# Swaps in a nanobody against SdpR

The target was the transcriptional repressor SdpR from Synergistota.

Target sequence: MIDDTQMKKTAILKGLAHPVRMSIVEELATREMCVCDIAEMFHFDRTTISKHLALMKSLGILEDRREGLNVYYSLRMECLAQLLSCVERVVLGEDPGLFPAGCDCDSREARR

Starting nanobody, numbered sequentially: EVQLVESGGGLVQPGGSLRLSCAASGFTFSDYRMGWFRQAPGQEREFVALITRSGLGTDYSDSAKGRFTISRDNAKNTVYLQMNSLKPEDTGVYFCAALKYSTGRDPEAEVDYWGQGTQVTVSS

Co-folded model of the target and the binder:
């Protein structure tokens, strides 16, 4: 059944569907970074990186805070880093597991 | 009053295991990243492990990767460090740490609250 929830999930996943945005999410998985440090990590200019950050913030994937002149981004939807890790294991030909080691998620059929 | 109380340290033989616990009170536990640091005699305190607010994200020092597992239980206000395959190099005082924000640039300086520490000794 296609409903509002499915449309919202689709929007979040489309916001993630870019090599640069995936890399940003992975770098922010455990720690926050200022915009300047994020821009330095990639071969793209700051304007391009800022557009990626703004898109992901607008979707609720990232959050930011200001400290003086610096803007720090952190991962708001921490589950997305786990999703990317799962996909990466499949890409690398490893045991894909739907959840990382130590995750004790309830996998009742109703969650499908 | 903020308190972080570590337990579970002790003497263990090389190759053995220990599970450290840290009970937290006096702050909103789920708003903080939690970590473990350690200090060997005559050495500076060093980062061991970090876990995000939800517990879904973890980070480890090179020496801890593959052997140690950090976890948390937000219902119990407790963070854990499962230490497997212990080596004499792992000997030291282990400190629980709470961090509201973490950039990773200077991990020790980013700690808001420290525990008192628990001794871990790995020797024959």
């Amino acid at each position: 059944m296609i409903d509002d929830t499915q449309m919202k999930k689709t929007a979040i996943l489309k916001g993630l569907a870019h090599p640069v945005r995936m890399s940003i999410v992975e770098e922010l998985a455990t720690r926050e970074m200022c915009v300047c440090d994020i821009a330095e990590m990639f071969h793209f200019d700051r304007t391009t990186i800022s557009k990626h950050l703004a898109l992901m913030k607008s979707l609720g994937i990232l959050e930011d805070r200001r400290e003086g002149l610096n803007v720090y981004y952190s991962l708001r939807m921490e589950c997305l880093a786990q999703l990317l890790s799962c996909v990466e294991r499949v890409v690398l030909g490893e045991d894909p597991g739907l959840f990382p080691a130590g995750c004790d998620c309830d996998s009742r059929e109703a969650r499908r | 009053e903020v308190q972080l109380v570590e337990s579970g340290g002790g003497l263990v033989q090389p190759g053995g295991s220990l599970r450290l616990s840290c009970a937290a009170s006096g702050f909103t536990f789920s708003d903080y990243r939690m970590g473990w640091f350690r200090q060997a005699p005559g050495q500076e305190r060093e980062f061991v492990a970090l876990i995000t607010r939800s517990g879904l994200g973890t980070d480890y020092s090179d020496s801890a990767k593959g052997r140690f597992t950090i976890s948390r239980d937000n219902a119990k206000n407790t963070v854990y460090l499962q230490m497997n395959s212990l080596k004499p190099e792992d000997t030291g005082v282990y400190f629980c740490a709470a961090l509201k924000y973490s950039t990773g640039r200077d991990p020790e300086a980013e700690v808001d609250y420290w525990g008192q520490g628990t001794q871990v000794t790995v020797s024959s």

All structures and binding outcomes here were computed, not measured.

## Tyr101Leu and Arg105Ser

In the binder's CDR3, Tyr101 lay against target Glu32 and Arg65, and Arg105 formed a salt bridge with target Asp37. Taken together, the swaps appeared to strongly disfavor predicted binding. The mutant had no reliable pose, possibly because it gave up both an aromatic surface and a charge pair.

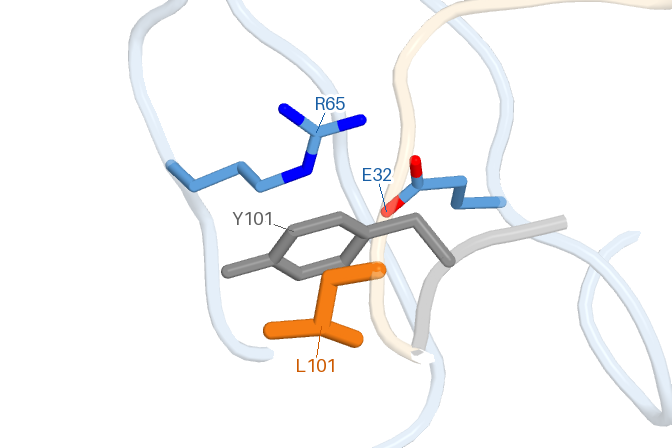
Tyr101Leu on the earlier pose, with the old side chain gray, the new one orange, and target Glu32 and Arg65 blue. Throughout, dashed lines are the polar contacts of just the one model drawn; the discussion ignores those that don't recur across predictions.

## Leu56Met and Thr58Ala

In CDR2, Leu56 rested on target Glu78 and Cys79 and made a backbone hydrogen bond to Gln82, while Thr58 grazed target Thr30. Predicted engagement improved, making this mutant the incumbent. Both new residues kept those contacts, and binder Leu50 now met target Arg31. That extra packing may have helped, though neither swap could be credited alone.

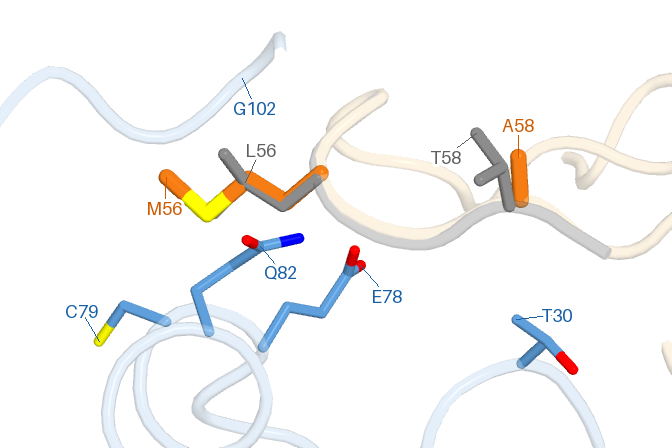
Leu56Met and Thr58Ala beside target Thr30, Glu78, Cys79 and Gln82.

## Gly104Glu and Arg105His

CDR3's Gly104 brushed target Arg31, and Arg105 paired with target Asp37. Predicted affinity was severely compromised, and no convincing complex emerged. Histidine is shorter than arginine and mostly neutral, so the added glutamate may have faced the target's aspartate with no compensating charge.

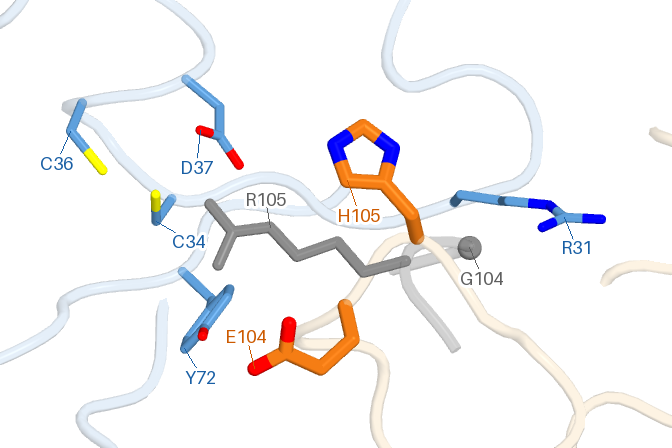
Gly104Glu and Arg105His on the earlier pose, near target Arg31 and Asp37.

## Arg53Val and Thr103Asn

Arg53 in CDR2 formed a salt bridge with target Glu63, and Thr103 in CDR3 sat against target Glu32 and Tyr72. Introducing the swaps brought a steep decline in modelled binding. The pose became uncertain, plausibly because valine could not replace the charge pair.

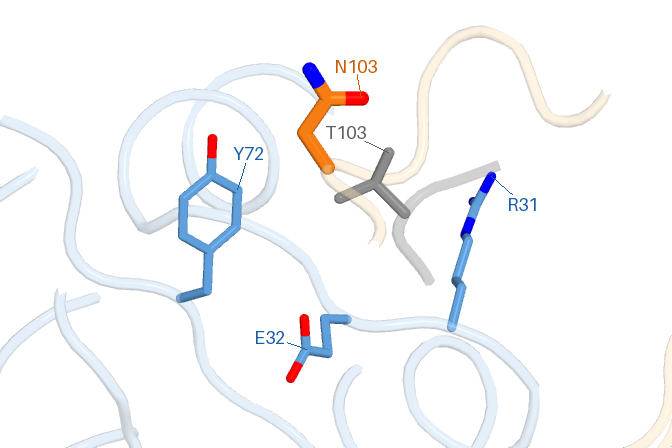
Thr103Asn beside target Arg31, Glu32 and Tyr72.

## Leu50Arg and Arg53Asn

CDR2's Leu50 leaned on target Arg31, while Arg53 held target Glu63. Given these swaps, expected binding was greatly diminished, with no dependable placement. One likely set two positive charges together, and the other removed a favorable pairing.

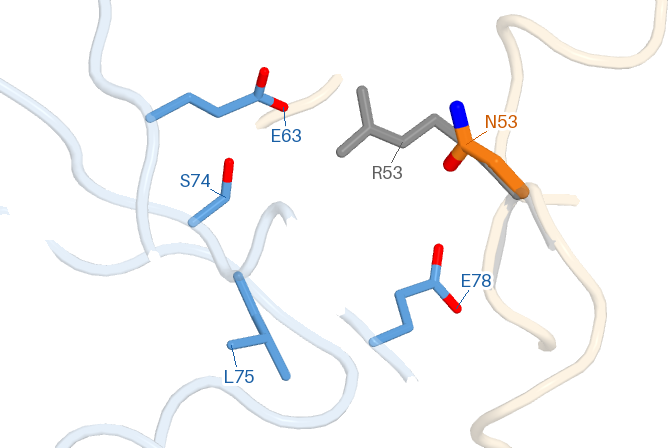
Arg53Asn on the earlier pose, near target Glu63 and Glu78.

## Arg53Lys and Met56Arg

Arg53 paired with target Glu63, and Met56 covered target Glu78 and Cys79. With these swaps, computed affinity fell sharply and the pose was unresolved. Keeping a positive charge at 53 was not enough here: lysine may have lacked arginine's geometry, or position 56 may have needed a nonpolar side chain.

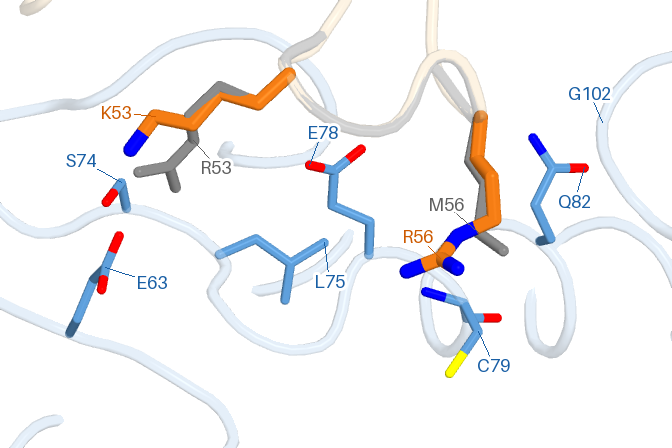
Arg53Lys and Met56Arg on the earlier pose, near target Glu63, Glu78 and Cys79.

## Arg33Tyr and Thr103Ile

Arg33 in CDR1 skimmed target Thr30 and Ser74, while Thr103 contacted target Glu32 and Tyr72. As a pair, the swaps appeared to disfavor predicted binding. Tyr33 made only glancing contacts, and Ile103 kept Tyr72 but lost Glu32. Binder Leu50 also left target Arg31, and Ser54 lost its backbone bond to target Glu78, suggesting a shift that reached CDR2.

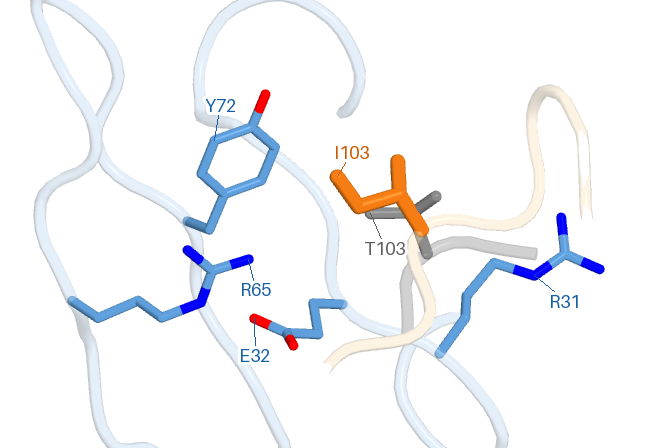
Thr103Ile beside target Glu32, Arg65 and Tyr72.

## Leu50Phe and Gly55Lys

In CDR2, Leu50 met target Arg31 and Gly55 lightly touched target Glu78. Modelled engagement dropped far below the incumbent's, leaving no trustworthy pose. Both swaps added bulk, which may have crowded the interface or distorted the loop.

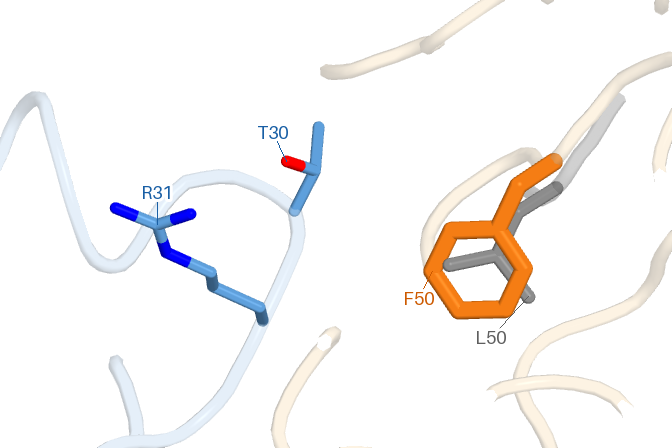
Leu50Phe beside target Thr30 and Arg31.

## Leu50Asn and Ser102Tyr

Leu50 rested on target Arg31, and CDR3's Ser102 shared a backbone-to-backbone hydrogen bond with target Glu32. Predicted affinity was essentially unaltered, so the incumbent stayed.

Tyr102 kept that bond and took over packing against Arg31, while binder Arg33 bonded to the backbone of target Thr30. These gains perhaps offset the loss of Met56's bond to target Gln82 and binder Asp59's salt bridge to target Arg31.

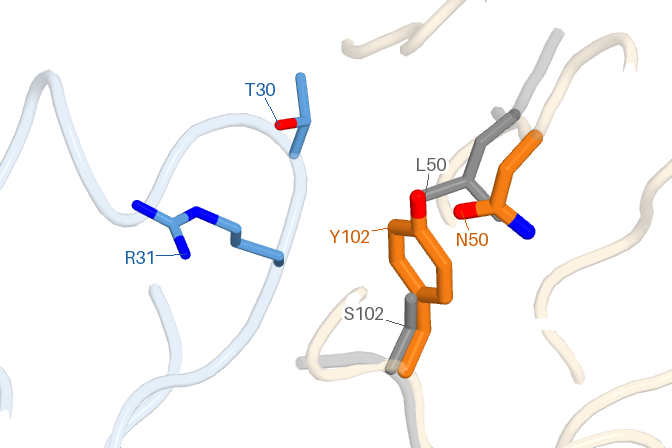
Leu50Asn and Ser102Tyr beside target Thr30 and Arg31.

## Met56Lys and Asp59Tyr

Met56 lay over target Glu78 and Cys79, while Asp59, also in CDR2, touched target Thr30 and paired with Arg31. Making both swaps gave a large decline in predicted binding. No clear pose remained, perhaps because a charge at 56 or a bulky ring at 59 fitted poorly.

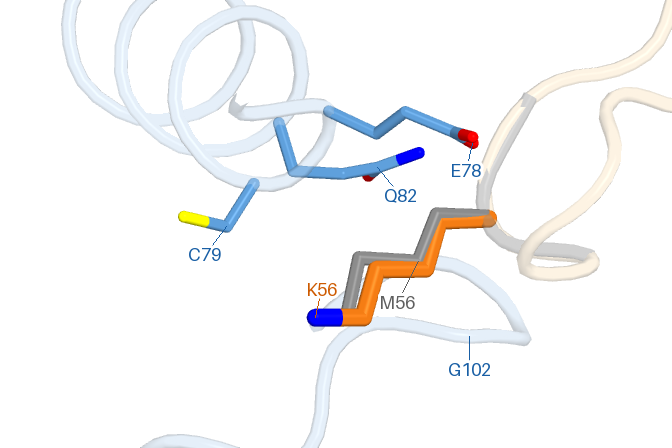
Met56Lys on the earlier pose, near target Glu78, Cys79 and Gln82.

## Ser54Asn and Asp59Thr

CDR2's Ser54 hydrogen-bonded to target Glu78 through backbone and side chain, and Asp59 engaged target Thr30 and Arg31. Given these swaps, binding was expected to be much weaker, and the nanobody could not be placed reliably. Asparagine may have crowded Glu78, or branched threonine may have sat badly against Thr30.

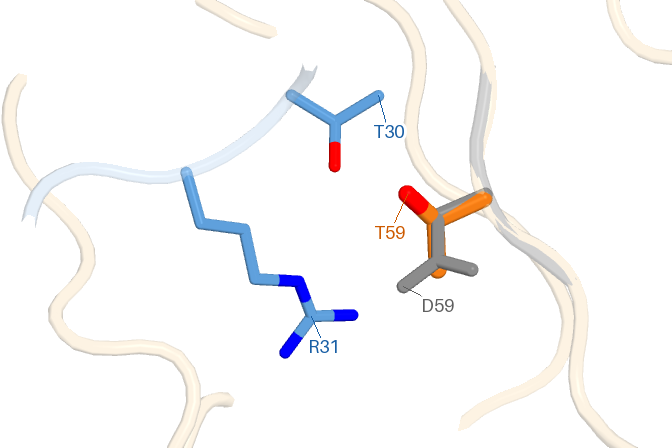
Asp59Thr on the earlier pose, near target Thr30 and Arg31.

## Leu50Gln and Tyr101Arg

Leu50 contacted target Arg31, and Tyr101 lay across target Glu32 and Arg65. With this pair, computed affinity fell steeply and no credible pose formed. Replacing the ring with a positive charge beside Arg65 was a plausible cause.

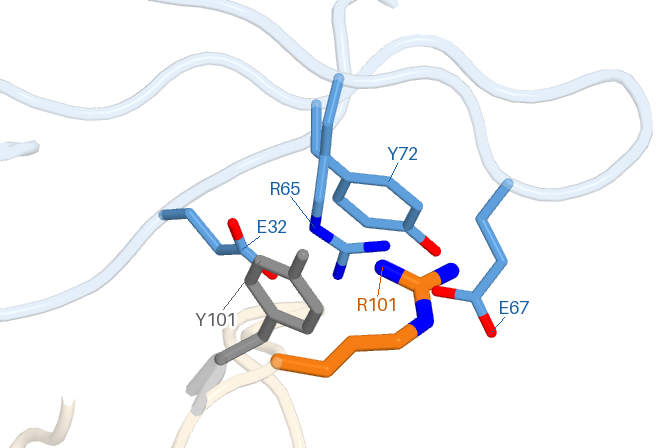
Tyr101Arg on the earlier pose, near target Glu32 and Arg65.

## Thr52Lys and Asp59Tyr

CDR2's Thr52 nestled against target Thr30 and Glu78, hydrogen-bonding to the latter, while Asp59 met target Thr30 and Arg31. Together, the swaps appeared to heavily disfavor modelled binding. The binding mode was uncertain, and both larger side chains may have lacked room around Thr30.

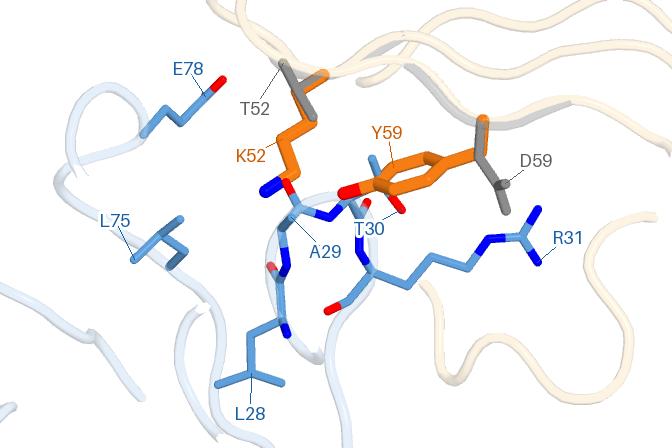
Thr52Lys and Asp59Tyr on the earlier pose, near target Thr30, Arg31 and Glu78.

## Ser54Gly and Met56Leu

Ser54 bonded to target Glu78, and Met56 contacted target Glu78, Cys79 and Gln82. Predicted engagement improved, and this mutant became the incumbent.

The serine hydroxyl was gone, but the binder's backbone from Arg53 through Leu56 now hydrogen-bonded to Glu78, and the restored leucine also packed against Gln82. Glycine probably let the loop curl around the glutamate, though the swaps were not separated.

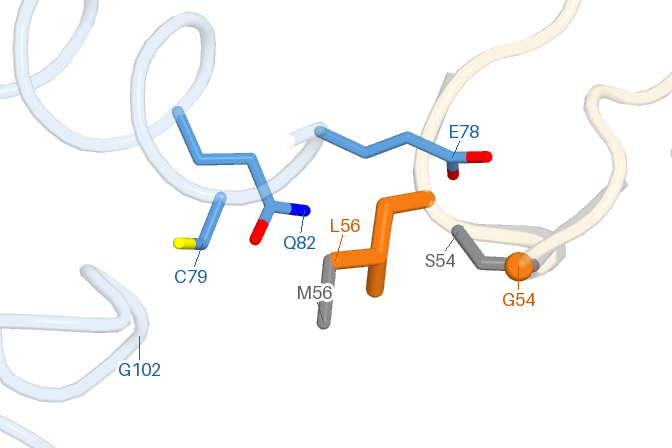
Ser54Gly and Met56Leu beside target Glu78, Cys79 and Gln82.

## Arg53Asn and Arg105Ile

These arginines formed salt bridges with target Glu63 and Asp37, respectively. Predicted affinity was badly compromised, with no settled pose. Removing the charge pairs likely loosened CDR2 and CDR3 at once.

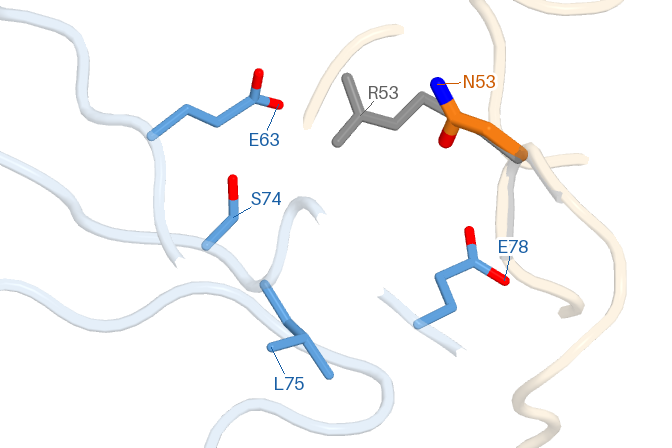
Arg53Asn on the earlier pose, near target Glu63, Ser74 and Glu78.

## Gly57Asn and Ser102Tyr

CDR2's Gly57 only brushed target Ala29, Thr30 and Glu78, while Ser102 held its backbone bond to target Glu32. Introducing the swaps improved computed binding and gave a new incumbent.

Asn57 hydrogen-bonded to target Gln82 and the backbones of Ala29 and Glu78. Tyr102 kept the Glu32 bond and covered target Thr30 and Arg31. The binder lost Leu50's packing and Asp59's salt bridge with Arg31, plus Leu56's packing on Gln82. Since Ser102Tyr had been neutral alongside Leu50Asn, the Asn57 bonds were a tempting but unproven explanation.

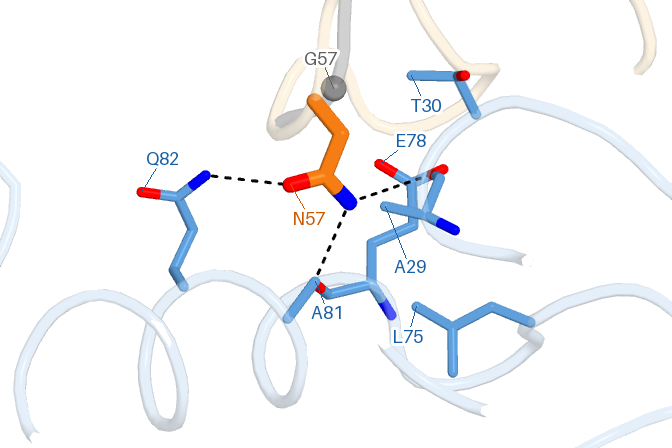
Gly57Asn beside target Ala29, Glu78 and Gln82.

## Asn57Phe and Thr103Ser

Asn57 bonded to target Ala29, Glu78 and Gln82, and Thr103 rested on target Tyr72. With these swaps, predicted affinity fell.

Phe57 packed broadly, reaching target Ala81 and Arg112, but made none of asparagine's hydrogen bonds, and Ser103 lost Tyr72. Binder Gly55 and Leu56 also lost backbone bonds to target Glu78 and Gln82, respectively. The added packing apparently could not repay those losses.

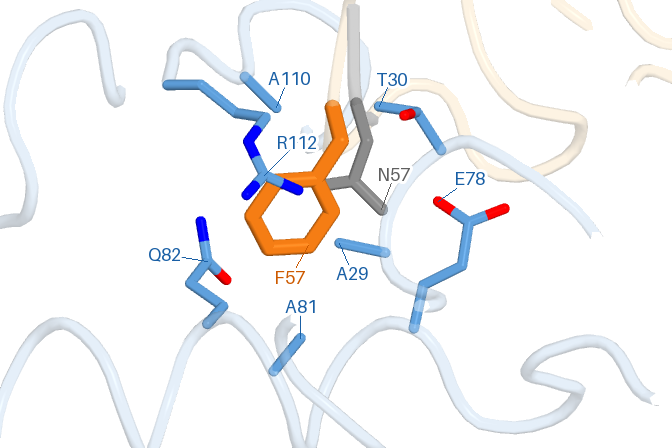
Asn57Phe beside target Ala29, Glu78, Ala81, Gln82 and Arg112.

## Ser54Gly, Gly57Asn, Thr58Ala and Ser102Tyr together

The best design carried these four swaps, with position 56 back at leucine. Its predicted binding was far better than the start's, and its interface was modelled with confidence.

Final sequence: EVQLVESGGGLVQPGGSLRLSCAASGFTFSDYRMGWFRQAPGQEREFVALITRGGLNADYSDSAKGRFTISRDNAKNTVYLQMNSLKPEDTGVYFCAALKYYTGRDPEAEVDYWGQGTQVTVSS

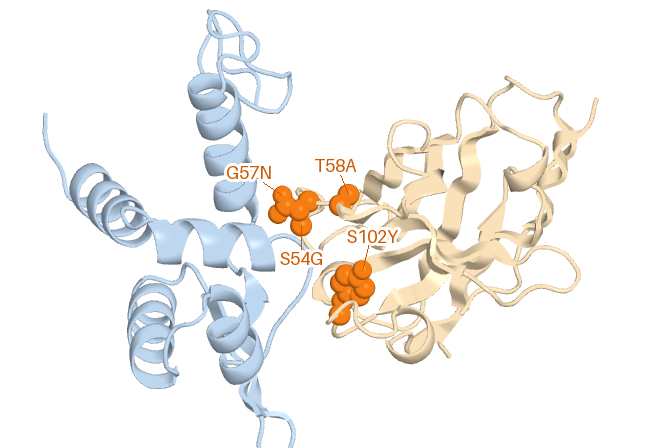
The final complex, with the target pale blue, the binder pale orange and side chains that differ from the start as orange spheres.

## What the predictions favored

The predictions favored a CDR2 wrapped around target Glu78, with a hydrogen-bonding threonine at 52, glycines at 54 and 55, a nonpolar leucine at 56 and asparagine at 57 to reach the target's backbone. In CDR3, they favored tyrosines at 101 and 102 over target Thr30 to Glu32 and Arg65, with Thr103 against target Tyr72.

Binder Arg53 and Arg105 supplied the charges for target Glu63 and Asp37, and Asp59 stayed against target Thr30 even without its salt bridge. Every mutant that replaced one of these three, or Tyr101, was predicted to be far worse, although each carried a second swap. With that caveat, the predictions argued for keeping them and for avoiding bulky side chains at 52, 54 and 55, positive charge at 56 and an aromatic ring at 57.